Design review: a nanobody against a lactococcin 972 family bacteriocin

The surface covered by this binder is a patch of neighboring strands and the loops beside them. The strands are rich in tyrosine and carry a pair of adjacent acids at one edge, while the loops bring prolines, a lysine and a few polar residues. The target is a lactococcin 972 family bacteriocin from Agromyces atrinae, and the sequence shown may be one domain of it. Bacteriocins are antibacterial proteins made by bacteria. The binder is a single-domain antibody (nanobody) of 118 residues.

Everything said here about structure or binding was computed; none of it was measured.

Target sequence: MKRKNSARAAAIATVTAALLLGGSGAAHAVTEYPEGGVWTYGVYEPGSTPYAYSTYKHSYKTHGSSVRTTSGILYRSPDKAPGQTAHVEEATGYLNNKFFYRVNG

Starting binder sequence: QVQLVETGGGLVQPGGSLKLSCAASGSISSRSSVGWYRQAPGKQRELVATMGRGGFIISEDSVKGRFTISRDNAKNTVYLQMNSLKPEDTAVYYCNAESYSVSGTEYWGQGTQVTVSS

Computed backbone of the complex, before any changes:
């Protein structure tokens, strides 16, 4: 039986997006610091279409990020080398998006 | 299959400007995110700026206000306008494109040298 590493540990944050009306499409961002990295995620609306995004950076471990949109499809960033920023975004609905980060040991 | 080729690098004095271009051979889907990274000798490759498919921009703090990423999807080209260059900006600059999918795929260019020196 193959042992799983810490890369399969994922934090799930469900964000009820608040839509900013008017102005530039500033996203309601949540920033957290799990596993010693910097994780920012939320929904932003460039024009009339909301996008869910997940951004994660870890300084010394391979890492990635993902979003699951309202369609239920999981979109993943590539695995990123330490110090690089992982980012993924996809067009979605406003509510019930799921956001993820991953750290690969 | 996507190939990325950077141009526009060179030698410039401090305070000067350069505009890097990244031409894609093959289809860069409007669904792809694009970005610029840089690597100085002995350092990790670090993010300079990325732009998501919806236009979300992430920039490294040290370049905010000085560097601007843009893209022209019709020309399959990504740009980095670099103003107020400093010696610390000396590095090889790489273009990156990422396709968000179940497996996540990325492509890198070969890089272009930017040298900021008196």

Residues are numbered straight along each chain as shown, not by an antibody scheme. On the target, the strands supply Y44, Y51, Y53, T55, Y75, R76 and H87 to E90, and the loops supply S59, P78, D79, K80, Q84 and T85. On the binder, CDR1, CDR2 and CDR3 are the three variable loops. The starting design could not be placed on the target with confidence, so its own contacts are unknown. It served as the first baseline.

1. The first candidate carried G52K, in CDR2. Glycine has no side chain, and no reliable contact could be assigned to it. The G52K variant was predicted to be a weaker binder than the baseline, which was kept. K52 could not be placed reliably either, so the contacts do not explain the drop; a long charged chain where there had been none may simply have fitted poorly.

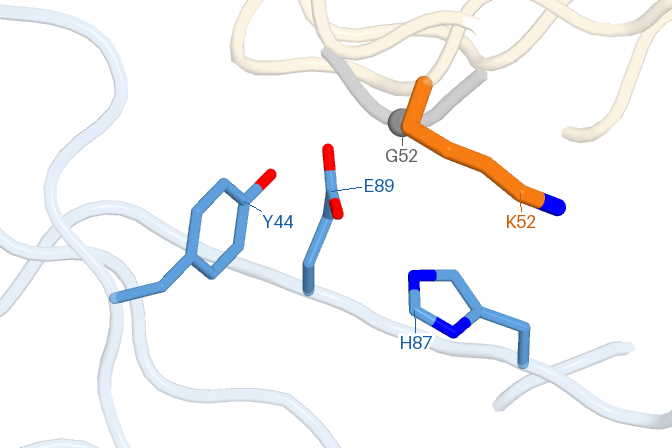
Close-up of G52K, with the old side chain in gray, the new one in orange and target residues Y44, H87 and E89 in blue. Throughout, dashed lines are the polar contacts of just the one model drawn; the text counts only contacts that most of the models share.

2. The next candidate took I58Y, at the far end of CDR2, against the same baseline. The contacts of I58 were also unknown at this stage. I58Y appeared, by prediction, to impair binding to the target, and the baseline stood. Y58 had no dependable contacts to report. Tyrosine is larger and more polar than isoleucine, which may have suited the site less, but that is only a guess.

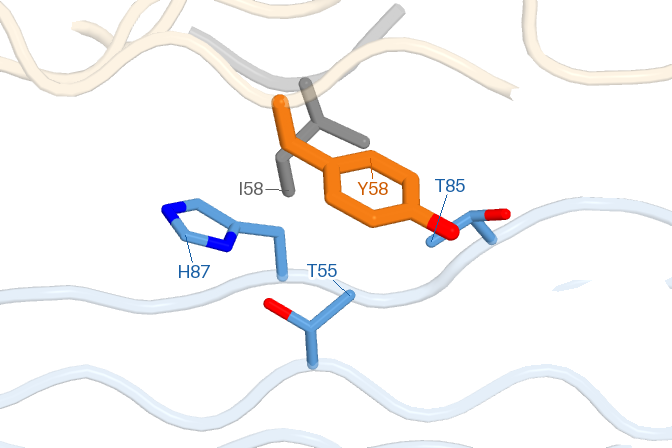
Close-up of I58Y, with target residues T55, T85 and H87.

3. The third candidate was G54L, in the middle of CDR2, where the glycine again had no contacts that could be trusted. Following G54L, the modelled complex showed impaired binding, so the baseline was unchanged. L54 gained no identifiable partner. The added bulk could have disturbed the loop, though nothing in the contacts confirms it.

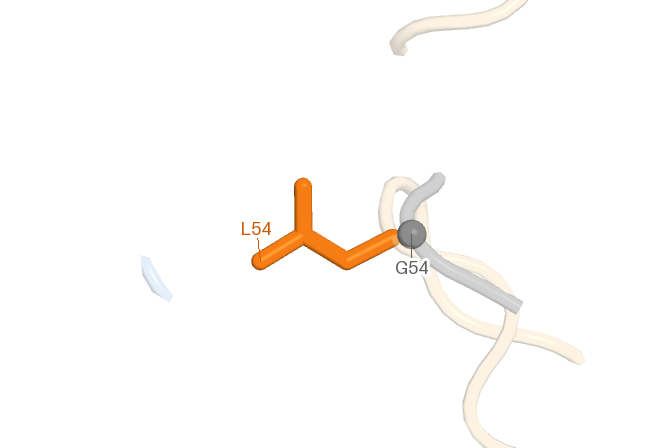
Close-up of G54L, with the old binder laid onto the new pose; no target residue is close enough to be drawn.

4. F56L came next, two residues further along CDR2. What F56 touched was not known. The binding call for F56L was a predicted improvement over the baseline, and L56 was carried forward. The binder now had a confident placement: the backbone of L56 hydrogen-bonded to the target's Y44, and its side chain packed against Y44 and Y53. Leucine is greasy but smaller than phenylalanine, and probably fitted more easily between the two tyrosines.

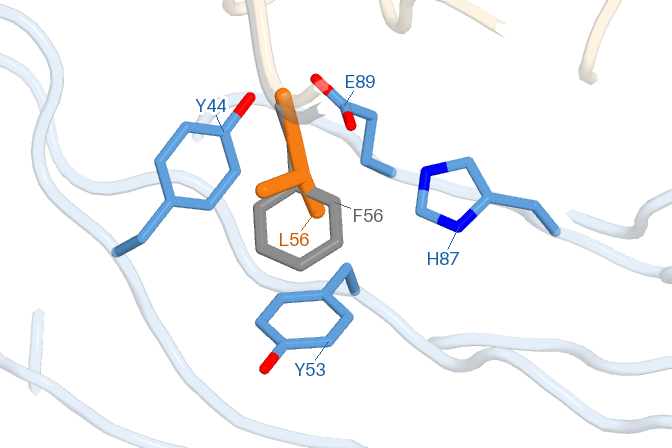
Close-up of F56L, with target residues Y44, Y53, H87 and E89.

5. V102Y moved the changes to CDR3. In the new baseline, the backbone of V102 hydrogen-bonded to the target's R76. The V102Y variant was predicted to bind no differently from the baseline, which was retained. Y102 only brushed R76, and the backbone bond was gone. That bond seems to have been worth little, since losing it carried no predicted cost.

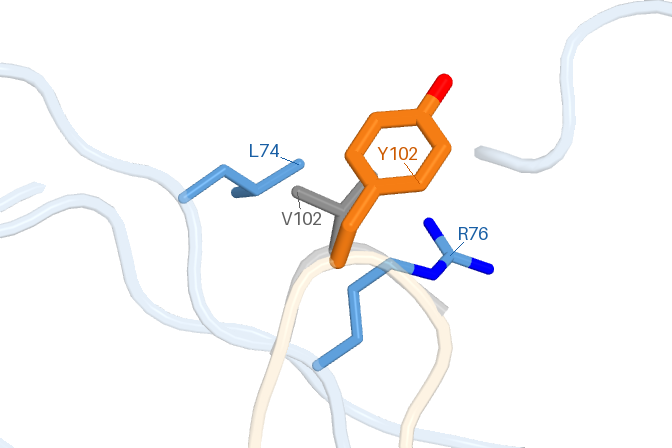
Close-up of V102Y, with target residues L74 and R76.

6. This candidate combined G55K, L56G, Y100R and T105L. In the baseline, G55 and L56 both made backbone hydrogen bonds to Y44, and L56 also packed on Y44 and Y53. Y100 packed on S77, H87 and V88 and hydrogen-bonded through its side chain to the backbone of H87. T105 grazed P78. Together, the four mutations appeared to impair predicted binding severely, and the baseline stayed. No reliable contact remained at any of the four positions. Losing leucine's greasy surface may have contributed, but the blame cannot be divided among them.

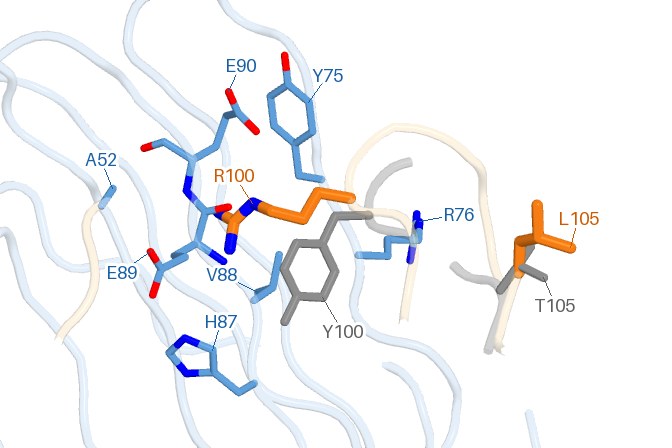
Close-up of Y100R and T105L, with the variant laid onto the earlier design's pose and target residues A52, Y75, R76, H87, V88, E89 and E90.

7. E106S followed, near the end of CDR3. E106 packed on the target's P78 and formed a salt bridge with K80. Following E106S, the modelled complex showed unchanged binding, and the baseline was kept. S106 still packed on P78 but had lost the salt bridge. The baseline's E98 also paired with K80, so a second acid there may have been largely redundant.

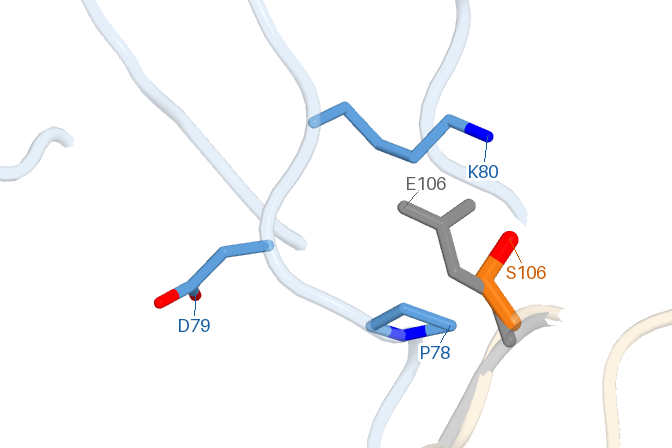
Close-up of E106S, with target residues P78, D79 and K80.

8. Another four-part candidate joined G52Q, L56P, S101E and E106R. G52 lightly touched E89, and L56 held Y44 and Y53 as before. S101 shared a backbone-to-backbone hydrogen bond with R76, while E106 contacted P78 and K80. The binding call was a prediction of far weaker binding than the baseline, which remained in place. All four positions lost their dependable contacts. R106 would have brought positive charge toward K80, a plausible clash, but the drop belongs to the set as a whole.

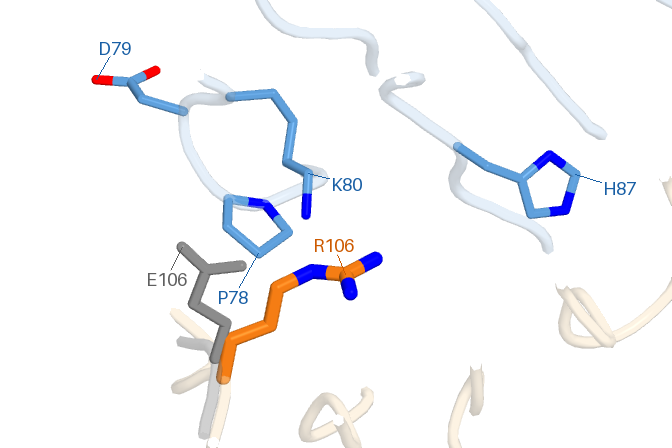
Close-up of E106R, with the variant laid onto the earlier design's pose and target residues P78, D79, K80 and H87.

9. Y100R was then tried alone. Y100 still had its packing on S77, H87 and V88 and its side-chain hydrogen bond to the backbone of H87. The Y100R variant was predicted to be a stronger binder than the baseline, and R100 was carried forward. Yet R100 made only light contact with Y75 and E90. Its positive charge may have suited the acidic E90, but the listed contacts do not really account for the gain.

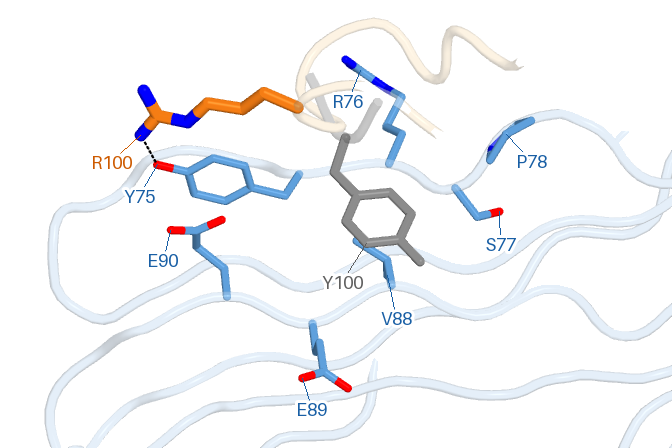
Close-up of Y100R, with target residues Y75, R76, S77, P78, V88, E89 and E90.

10. R53K, G55D, L56V and R100S were combined on the new baseline. R53 made a backbone hydrogen bond to E89 and a salt bridge with E90. G55 skimmed Y44 and E89, L56 gripped Y44 and Y53, and R100 lay lightly against Y75 and E90. The set appeared to cause a large loss of predicted binding, so the baseline held. No trustworthy contact survived at these positions. D55 would have put an acid near E89, which may have hurt, but no single mutation can be singled out.

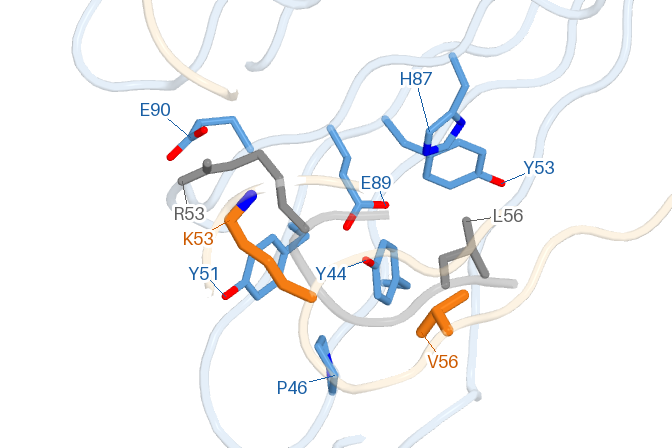
Close-up of L56V and R53K, with target residues Y44, P46, Y51, Y53, H87, E89 and E90.

11. G55H tested one of those positions alone. G55 sat close to Y44 and E89, with only slight contact. Following G55H, the modelled complex showed severely impaired binding, and the baseline was kept. H55 had no contact that could be relied on. The likely reason is size: the glycine lay close to the target, leaving little room for a ring.

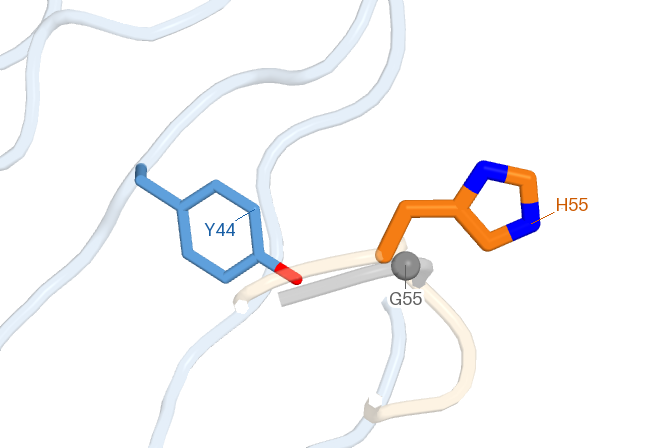
Close-up of G55H, with target residue Y44.

12. G52N did the same for position 52, where glycine touched E89 only lightly. The binding call was again a prediction of much weaker binding than the baseline, which did not change. N52 could not be placed with confidence. Asparagine is modest in size, so even a small side chain may be too much here.

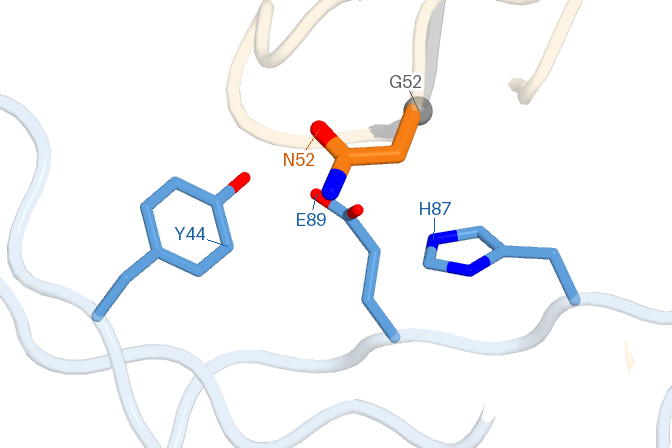
Close-up of G52N, with the variant laid onto the earlier design's pose and target residues Y44, H87 and E89.

13. L56I exchanged one greasy residue for another of equal size. L56 was still bonded through its backbone to Y44 and packed on Y44 and Y53. The L56I variant was predicted to be a far weaker binder than the baseline, which stayed. The confident contacts vanished. Isoleucine branches right beside the backbone and leucine does not, so shape, rather than greasiness, probably made the difference.

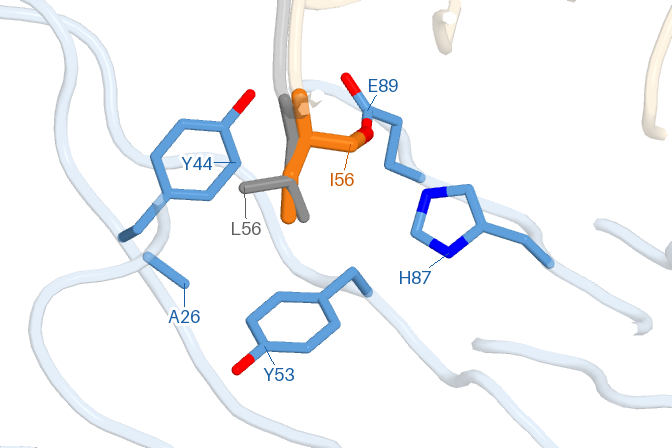
Close-up of L56I, with target residues A26, Y44, Y53, H87 and E89.

14. Four CDR3 mutations came together: E98D, R100D, V102A and E106Q. E98 and E106 each packed on P78 and formed a salt bridge with K80, R100 brushed Y75 and E90, and V102 packed on Y75. The combination appeared to improve predicted binding, and all four were carried forward. D98 kept its partners. Q106 kept P78 and hydrogen-bonded through its side chain to K80 and the backbone of D79. D100 gained a backbone-to-backbone hydrogen bond with R76 but held its negative charge near that of E90, and A102 merely grazed R76. The added hydrogen bonding at Q106 may have helped, though the credit cannot be assigned from this candidate.

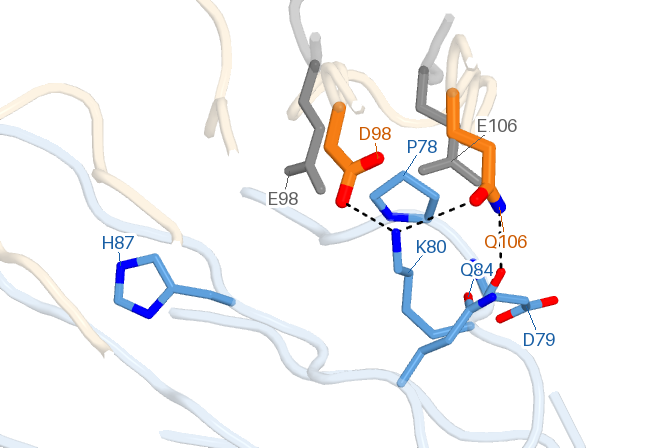
Close-up of E106Q and E98D, with target residues P78, D79, K80, Q84 and H87.

15. Q106E reversed one of those four. Q106 packed on P78 and hydrogen-bonded to K80 and the backbone of D79. Following Q106E, the modelled complex showed impaired binding, and the baseline kept its glutamine. E106 restored the salt bridge with K80 but lost the bond to D79's backbone; elsewhere, I58 stopped packing on T55. With D98 already paired to K80, a second acid probably offered less than glutamine's wider hydrogen bonding.

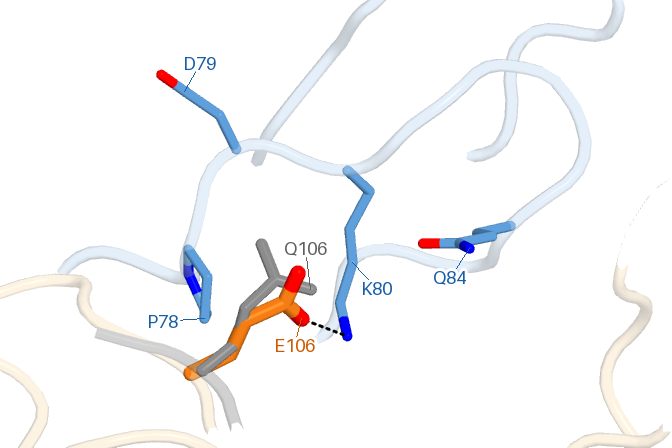
Close-up of Q106E, with target residues P78, D79, K80 and Q84.

16. D100Y returned to position 100. D100 had its backbone bond to R76 and its unfavorable charge near E90. The binding call was a predicted improvement over the baseline, and Y100 was carried forward. Y100 packed on V88 and E89. In CDR1, R31 now packed on Y75 and formed a salt bridge with E90, while R53 packed on E90. Removing an acid from beside E90 probably eased repulsion there.

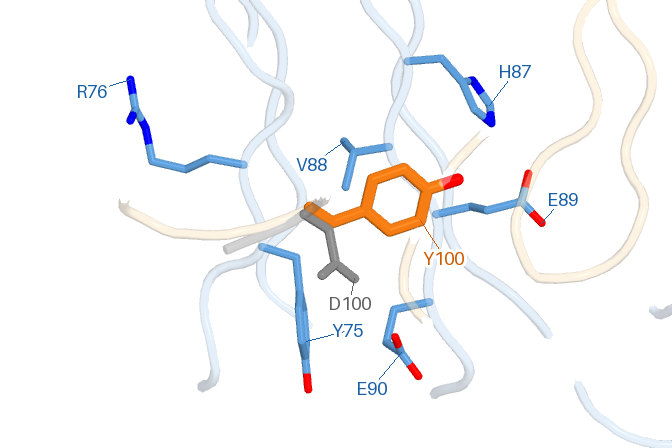
Close-up of D100Y, with target residues Y75, R76, H87, V88, E89 and E90.

17. L56P was tested alone on this baseline, where L56 still had its backbone bond to Y44 and its packing on Y44 and Y53. The L56P variant was predicted to be a far weaker binder than the baseline, which was left as it was. P56 had no dependable contacts. Proline stiffens the backbone, a likely handicap where the backbone itself bonded to the target.

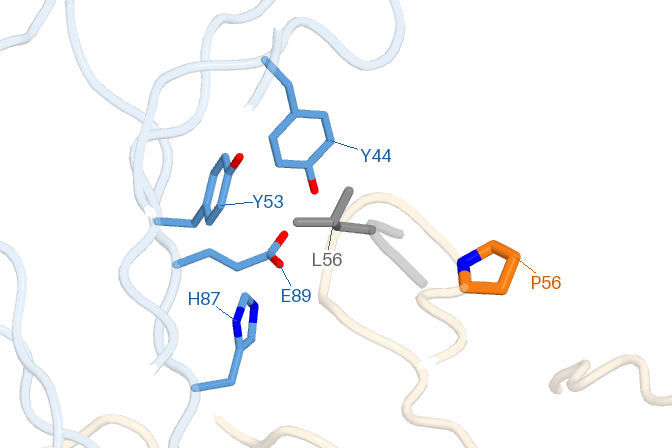
Close-up of L56P, with the variant laid onto the earlier design's pose and target residues Y44, Y53, H87 and E89.

The best design overall was therefore the D100Y candidate, predicted to bind far more strongly than the start. It differed from the start by F56L, E98D, V102A and E106Q; position 100 had come back to tyrosine.

Final binder sequence: QVQLVETGGGLVQPGGSLKLSCAASGSISSRSSVGWYRQAPGKQRELVATMGRGGLIISEDSVKGRFTISRDNAKNTVYLQMNSLKPEDTAVYYCNADSYSASGTQYWGQGTQVTVSS

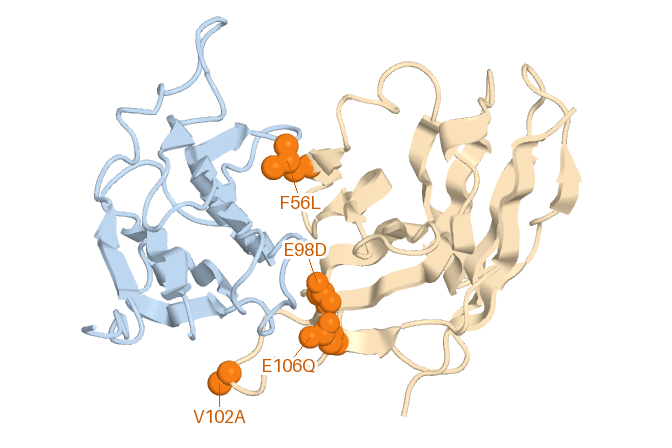
The whole final complex, with the target in pale blue, the binder in pale orange and the side chains that differ from the start as orange spheres.

For this target, the predictions favor a binder that meets the tyrosine strands with a compact greasy residue and the charged edges with matching partners. Position 56 was the most telling. Leucine packed on Y44 and Y53, whereas phenylalanine, isoleucine and proline each fared worse when compared directly; glycine and valine appeared only in losing combinations. Nearby, the modelled interface favors keeping I58, which packed on T55 and H87, and arginines at 31 and 53, which both paired with E90.

Glycine is the safer choice at 52, 54 and 55. Every replacement tried there accompanied a predicted loss, although the evidence at 54 is a single mutation made before the binder had a confident placement.

In CDR3, an acid at 98 suits K80, and glutamine at 106 was favored over glutamate once D98 was present. Position 100 depends on its surroundings: arginine beat tyrosine in one background and tyrosine beat aspartate in a later one, but tyrosine and arginine were never compared in the final background. An acid there is best avoided, given E90. Position 102 looks tolerant, and S101 is worth keeping for its backbone bond to R76. The framework also contributes, with Y37 and W108 on Q84, L47 on T85 and Q44 bonded to the backbone of S59, so those residues are best left alone.